# Mutations at the interface of a minibinder and a CooT family protein

The target is a CooT family nickel-binding protein from an uncultured Schaedlerella species, possibly a single domain of it. The binding site lies mostly on its β-strands, and the binder is a 70-residue miniprotein.

Target sequence: MCLSTVYRDSVKQDNMVMKNVRMIEYQNGNIVLTDLMERQMSIEGDLVMANLVDGVAVIRENNHTGNADQKMKTYEVVREIPNSCKNNQMRDVFIEEVSCGDPEQYIRDMFSGQRCEFDTQRTENGDTTIFVRAGDLYQKFLFTLIDD

Starting binder sequence: PIRYYRISFWYDDDDPSIVIVRVRYRLGGREFNETFAFRDDGRSFEEVQEDLYRLLRRGKPPRAYFRRLQ

The predicted pose of the binder on its target:
Amino acid sequence: MCLSTVYRDSVKQDNMVMKNVRMIEYQNGNIVLTDLMERQMSIEGDLVMANLVDGVAVIRENNHTGNADQKMKTYEVVREIPNSCKNNQMRDVFIEEVSCGDPEQYIRDMFSGQRCEFDTQRTENGDTTIFVRAGDLYQKFLFTLIDD
Amino acid sequence: PIRYYRISFWYDDDDPSIVIVRVRYRLGGREFNETFAFRDDGRSFEEVQEDLYRLLRRGKPPRAYFRRLQ
């Protein structure tokens, strides 16, 4: 039975996260560590390396070290929420700047854990429009690329 | 810049050839609630909203759009 010591970032005593780890699992973007006493710890991050002979593993937490090497682009995002009543057509419009690598993935992540249907369309000039339907709620997101 | 607005669109109760549009928005930490009326020229709510958005994106106030219609 191999037991590992798990460290954050590099192998140093001050970086130790957990000793006597018998199981390392990856669940929904989290690393779940289980020790010999069945105690568990869940960490948002990635496994960087594991040395099974020496019983050492290194992780990188998402909060701790920002490493967004994906091609992040800045978009102006227009979110439209219809809110009509009997004699009145109404719409709430929100405008914000968002940095993300892929508009469709960004919206899918925003609605993760919800039962939604997505429809992505490319509009004129290469803009991306994403429609989200959740039951009776229907929202529109328009992404326009900006260079700052 | 305007980061949120609510637009409402309806027909006048007394004269259904008149379109009424209300725009609520915040600018410079202040709230504005402006109401415009114009003769229905066949434009849909969607068309009005899209035209307004383009003006707001250029830094123009809502009245810059509706003045042409009145």
């Amino acid at each position: 039975m191999c037991l590992s010591t798990v460290y954050r970032d590099s192998v140093k005593q001050d970086n130790m996260v957990m000793k006597n780890v018998r199981m390392i699992e990856y669940q929904n973007g989290n690393i779940v560590l289980t020790d010999l006493m069945e105690r568990q710890m869940s960490i948002e991050g990635d496994l960087v390396m594991a040395n099974l002979v020496d019983g050492v593993a290194v992780i990188r937490e998402n909060n701790h070290t920002g490493n967004a090497d994906q091609k992040m682009k800045t978009y102006e995002v227009v979110r439209e929420i219809p809110n009509s009543c009997k004699n009145n057509q109404m719409r709430d419009v929100f405008i914000e700047e968002v940095s993300c690598g892929d508009p469709e993935q960004y919206i899918r992540d925003m609605f993760s854990g919800q039962r939604c249907e997505f429809d992505t369309q490319r509009t004129e000039n290469g803009d991306t429009t994403i429609f989200v339907r959740a039951g009776d709620l229907y929202q529109k997101f328009l992404f326009t690329l900006i260079d700052d | 810049p305007i980061r949120y607005y609510r637009i409402s669109f309806w027909y006048d109760d007394d004269d259904p050839s008149i379109v009424i549009v209300r725009v609520r928005y915040r600018l410079g930490g202040r709230e504005f609630n402006e109401t415009f009326a114009f003769r229905d020229d066949g434009r849909s709510f969607e068309e009005v909203q899209e035209d307004l958005y383009r003006l707001l994106r250029r830094g123009k106030p809502p009245r810059a759009y509706f003045r042409r219609l009145q």

The binder's first strand pairs with target residues Q89 to I95, while its first helix lies against E76, V78, R91 and their neighbours. Below, residues numbered 76 or higher are the target's, and all others are the binder's. All structures and outcomes here are computed, and none is measured. Each trial mutates the current lead, initially the starting design, and is ranked against it.

## The paired strand

Trial 1 combines Y4L and I7M. Y4 hydrogen-bonds to target D92 and rests against D92 and F94, while I7 makes a backbone hydrogen bond with R91. The variant ranks far worse and has no reliable binding pose. Leucine lacks tyrosine's ring and hydroxyl, a plausible cause, although I7M may contribute.

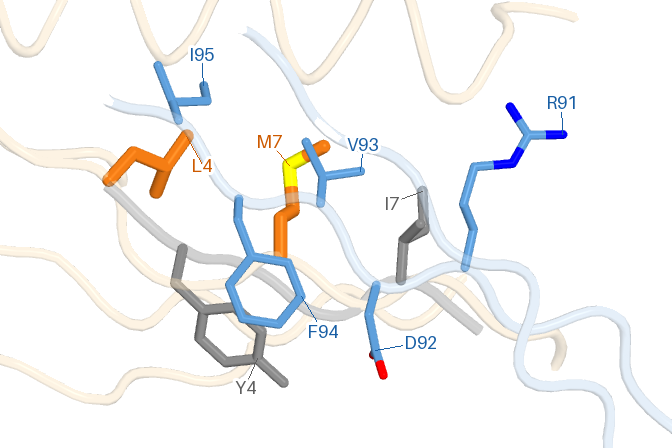
Y4L and I7M near target R91 to I95, with old side chains in gray, new ones in orange and target residues in blue. The close-ups each come from a single predicted structure, whose polar contacts are dashed; some don't hold up in repeat predictions, and the text doesn't count them.

Trial 2 introduces Y5F and S8A. Y5 pairs with the backbone of target V93 and packs against that residue; S8 only grazes N88, Q89 and M90. The ranking is essentially unchanged, and the lead stays. F5 keeps the V93 contacts and adds I95, A8 meets M90, and binder Q49 gains hydrogen bonds to E80 and R91. The Y5 hydroxyl appears dispensable in this nonpolar setting.

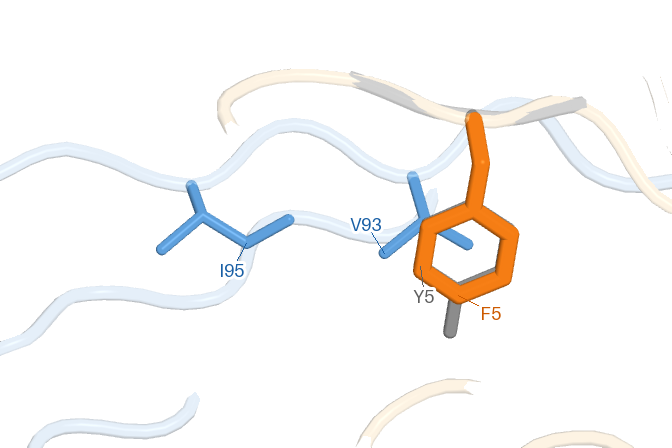
Y5F beside target V93 and I95.

## The strand and the adjoining helix

In trial 3, Y5R replaces the ring on target V93, and F45I replaces the helix ring lying on Q89, M90 and R91. This design ranks far worse, with no dependable pose. A charge beside nonpolar V93 and a smaller side chain at 45 could each disrupt packing.

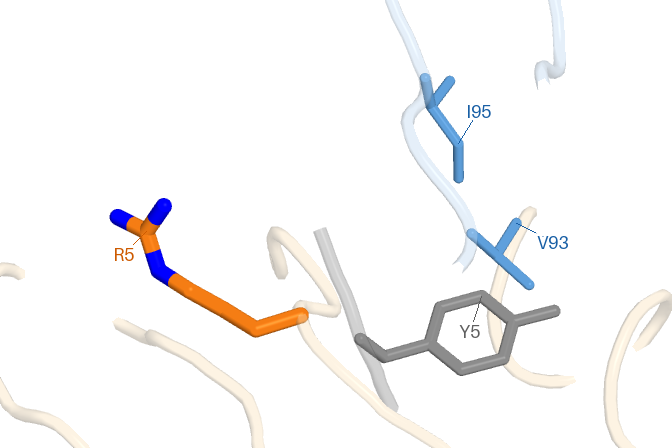
Y5R, overlaid on the earlier design's pose, with target V93 and I95.

Trial 4 makes E46V and R57Y. E46 forms salt bridges with target R91 and K140 but sits near the like charge of E80; R57 packs against E76 and pairs with its charge. The result ranks far worse, and the binder cannot be placed with confidence. Losing the salt bridges probably outweighs any relief of repulsion from E80.

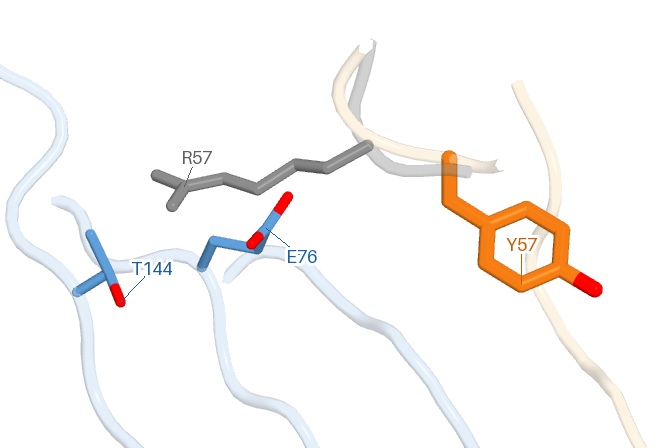
R57Y near target E76 and T144.

Trial 5 joins Y4L, at the tyrosine on target D92 and F94, with E46D, at the glutamate bridging R91 and K140. It ranks far worse. L4 touches V93 in place of D92 and F94, and D46 keeps only the R91 bridge. New contacts from Q49 to E80 and from Y53 to E76 apparently do not compensate.

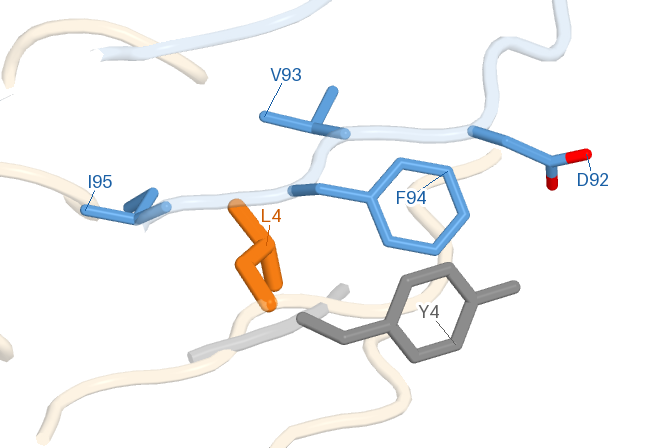
Y4L with target D92, V93, F94 and I95.

Trial 6 pairs Y4L with R58N. Y4 contacts target D92 and F94, whereas helix residue R58 has no persistent contact with the target. The pair ranks far worse and yields no trustworthy pose. Suspicion falls mainly on Y4L, though R58N could affect the helix itself.

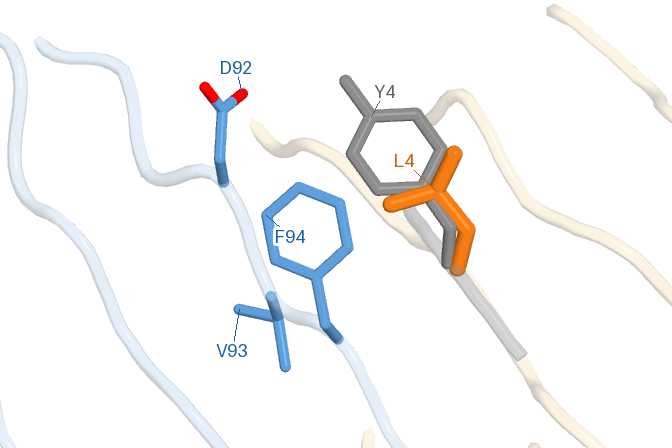
Y4L beside target D92, V93 and F94.

Trial 7 tests R6L and R57Q. R6 lies on target M90 and forms a salt bridge with D92, and R57 bridges to E76. The variant ranks far worse, with its placement unresolved. Neither replacement is charged, so both acidic residues presumably lose their partners.

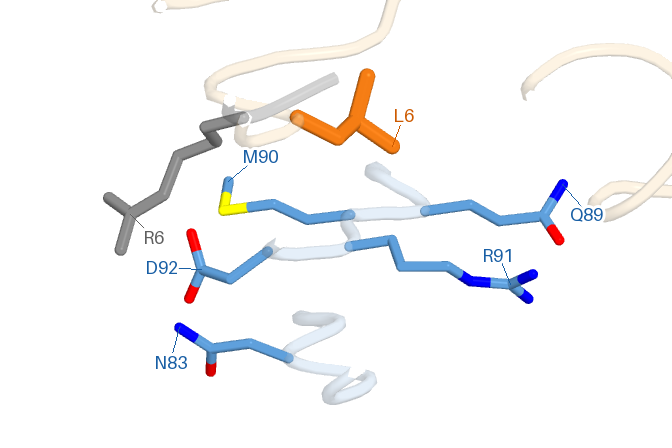
R6L, overlaid on the earlier design's pose, near target M90, R91 and D92.

Trial 8 combines Y5R, at the ring on target V93, with E46D, at the partner of R91 and K140. It ranks far worse, and no convincing pose emerges. Arginine is probably ill suited to the nonpolar patch, and aspartate has less reach than glutamate, but their effects cannot be separated.

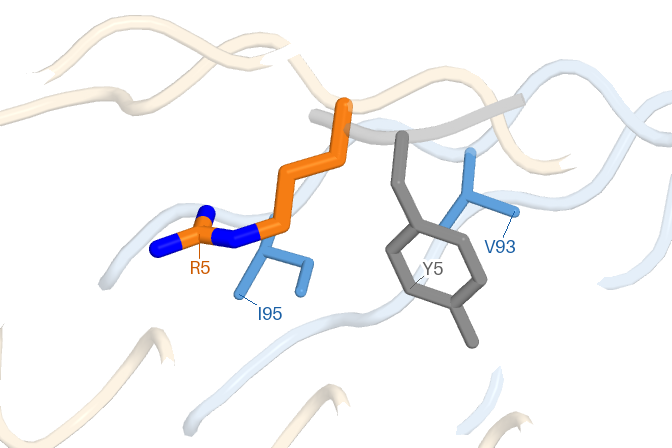
Y5R next to target V93 and I95.

## The helix face

Trial 9 introduces F45W and R57Y, altering the ring on target Q89 to R91 and the salt bridge to E76. The design ranks far worse and lacks a credible pose. Tryptophan may be too bulky here, and tyrosine cannot supply arginine's charge.

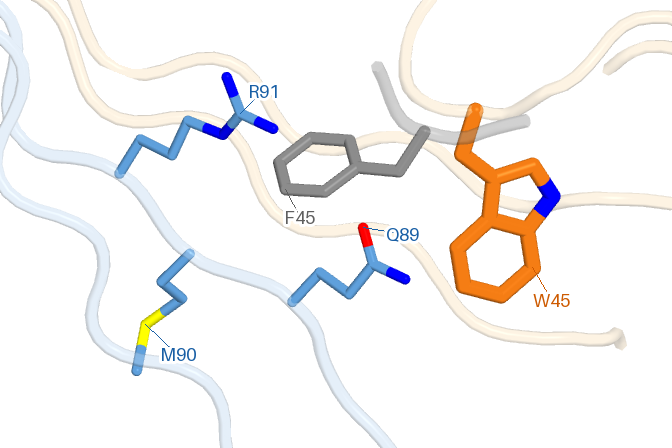
F45W against target Q89, M90 and R91.

Trial 10 makes F45L and Q49D. F45 covers target Q89 to R91, while Q49 brushes E80, R91 and V93. This variant ranks far worse, again without a reliable pose. Leucine offers no flat ring for packing, and aspartate may be repelled by E80.

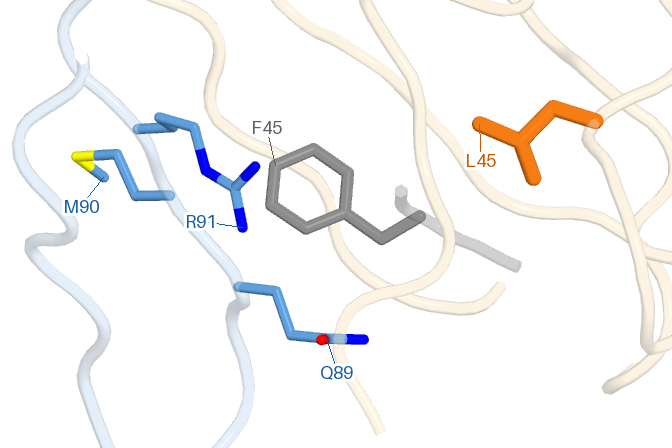
F45L, overlaid on the earlier design's pose, with target Q89, M90 and R91.

## Along the paired strand

Trial 11 combines S8T and F9L. S8 lightly touches target N88 to M90, and F9 hydrogen-bonds to Q89 through its backbone. The variant ranks better and becomes the current lead, carrying both mutations forward. T8 packs on N88, L9 preserves the backbone bond, and Q49 now rests against R91. Threonine's extra methyl group and preference for β-strands may help, but neither mutation is tested alone.

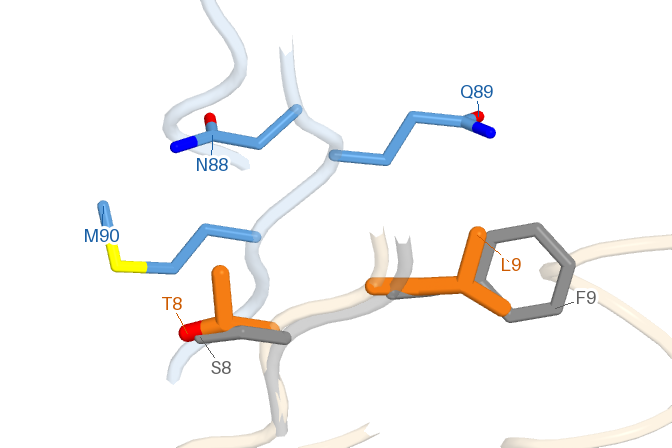
S8T and F9L beside target N88, Q89 and M90.

Trial 12 applies Y4L and V48I to this lead. Y4 still engages target D92 and F94, while V48 makes no lasting contact with the target. The design ranks far worse, and its pose is uncertain. As the other mutation is conservative and not at a contact, the missing tyrosine is the likelier cause.

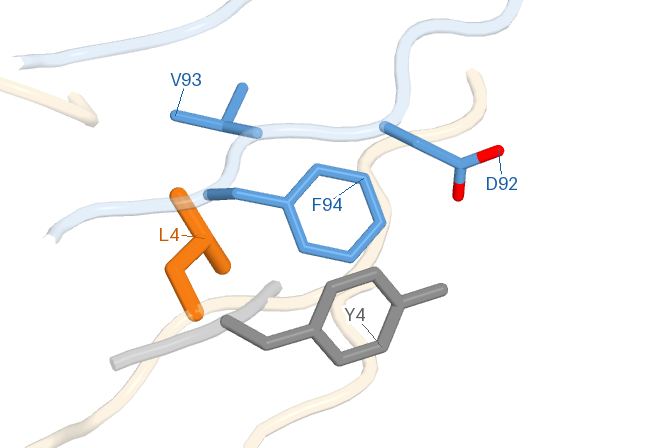
Y4L, overlaid on the earlier design's pose, with target D92, V93 and F94.

Trial 13 repeats Y4L and E46D on the current lead, where Y4 contacts target D92 and F94 and E46 bridges to R91 near E80. The combination ranks far worse, this time with no dependable pose. The changes at 8 and 9 evidently do not make it tolerable.

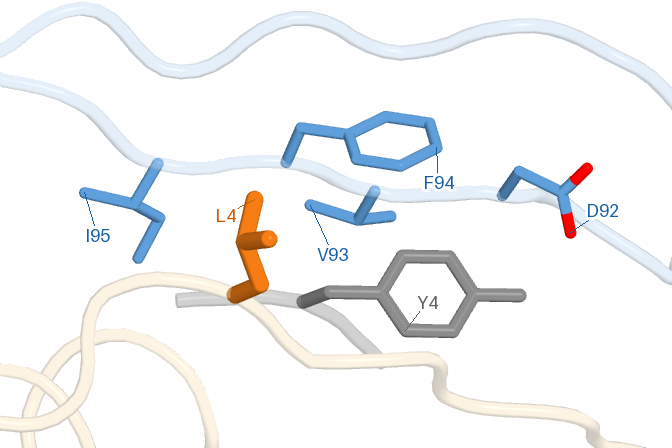
Y4L near target D92, V93, F94 and I95.

## Contacts around target I95 and D92

Trial 14 introduces E50Q and Y53H in the helix. E50 skims target K140, and Y53 hydrogen-bonds to E76 while packing on V78 and I95. The variant ranks better and takes over as the current lead with both mutations. H53 retains the packing without the hydrogen bond, and Q50 has no regular target contact. Q49 gains a hydrogen bond to R91, while I7 stops packing against it. A smaller ring, or less negative charge facing a partly acidic surface, might help, but the contacts do not clearly explain the gain.

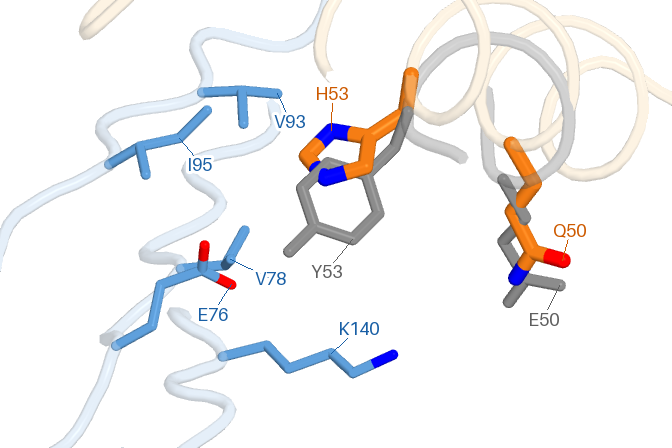
Y53H and E50Q with target E76, V78, V93, I95 and K140.

Trial 15 makes Y5R and H53I, replacing the rings that lie on target V93 and on V78 and I95. It ranks far worse and gives no convincing pose. Y5R has now accompanied a large drop with three different partners, which implicates it and leaves the effect of H53I unclear.

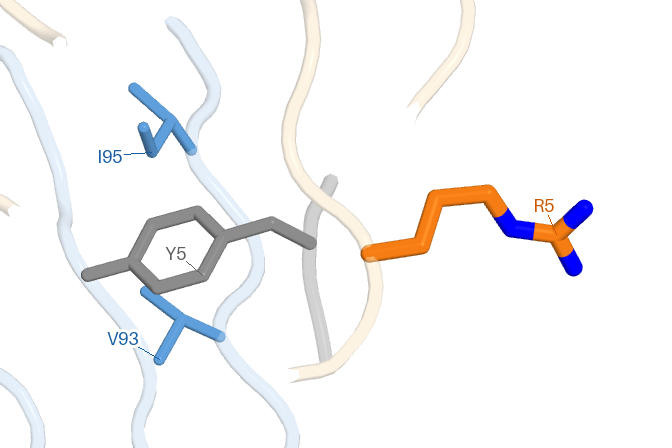
Y5R, overlaid on the earlier design's pose, beside target V93 and I95.

Trial 16 combines I2W and Y4E. Loop residue I2 grazes target I95, and Y4 contacts D92 and F94. The design ranks worse, though the drop is smaller than in the Y4L trials. W2 and Y5 both pack on I95, while E4 keeps contact with F94 but loses D92. Glutamate is a poor partner for aspartate, and the added packing may soften that loss.

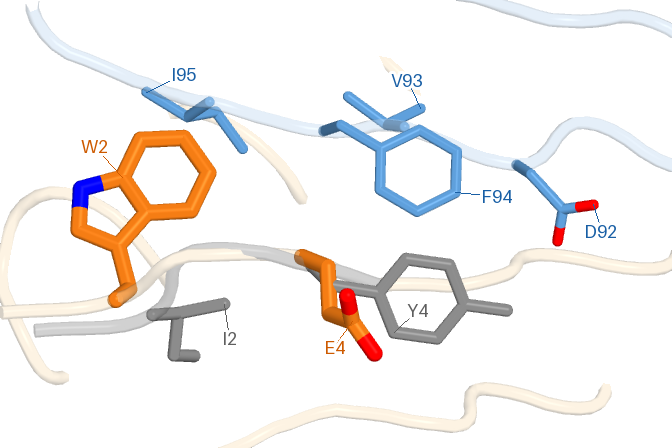
Y4E and I2W along target D92 to I95.

Trial 17 tests R6K and R57Q. R6 packs on target M90 and bridges to D92, and R57 bridges to E76. The variant ranks far worse. K6 touches D92 without a salt bridge and leaves M90, while Q57 makes only glancing contact with E76 and I95. Losing both ion pairs is the likely cause; lysine's charge does not reproduce arginine's contacts here.

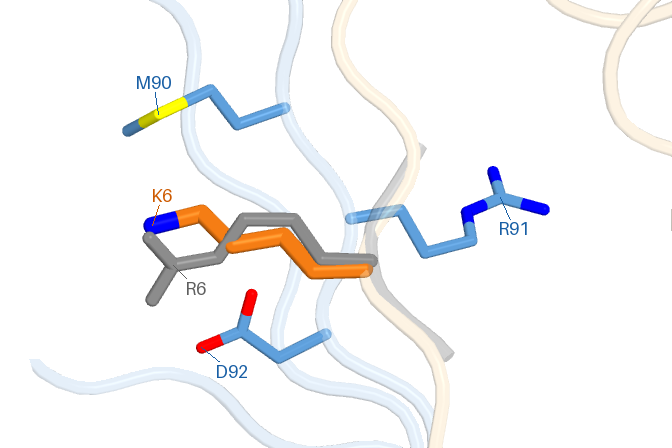
R6K beside target M90, R91 and D92.

## The resulting interface

The best design overall comes from trial 14 and carries S8T, F9L, E50Q and Y53H. It ranks far better than the starting design, and its interface is predicted with confidence.

Final binder sequence: PIRYYRITLWYDDDDPSIVIVRVRYRLGGREFNETFAFRDDGRSFEEVQQDLHRLLRRGKPPRAYFRRLQ

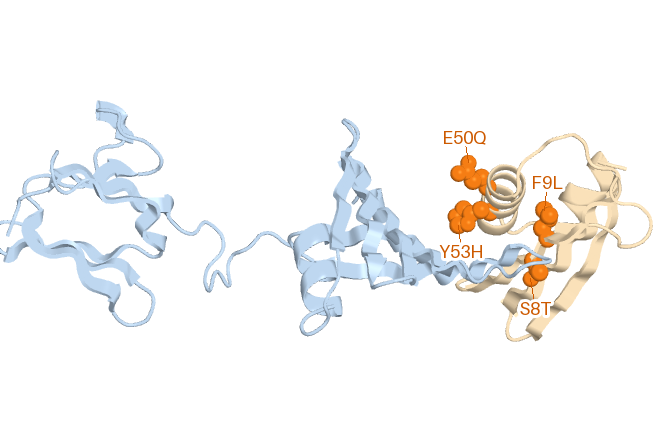
The final complex, with the target in pale blue, the binder in pale orange and side chains that differ from the start as orange spheres.

The predictions favor a binder strand whose backbone at positions 3, 5, 7 and 9 pairs with target I95, V93, R91 and Q89. Along it, they favor tyrosine at 4 for D92 and F94, tyrosine or phenylalanine at 5 for V93, and arginine at 6 for M90 and D92. T8, alongside L9, packs on N88 and M90, and the untested W10 also rests on N88.

On the helix, the preferred set is phenylalanine at 45 over target Q89 to R91, glutamate at 46 for R91, and glutamine at 49 to hydrogen-bond with E80 and R91. Histidine at 53, together with Q50, suits the V78 and I95 patch, and arginine at 57 complements E76.

The predictions disfavor leucine or glutamate at 4, arginine at 5, replacing R6, F45 or R57, and shortening or neutralizing E46. Because every trial changes two residues, these preferences are inferences, best supported for Y4L and Y5R, which rank far worse with several different partners.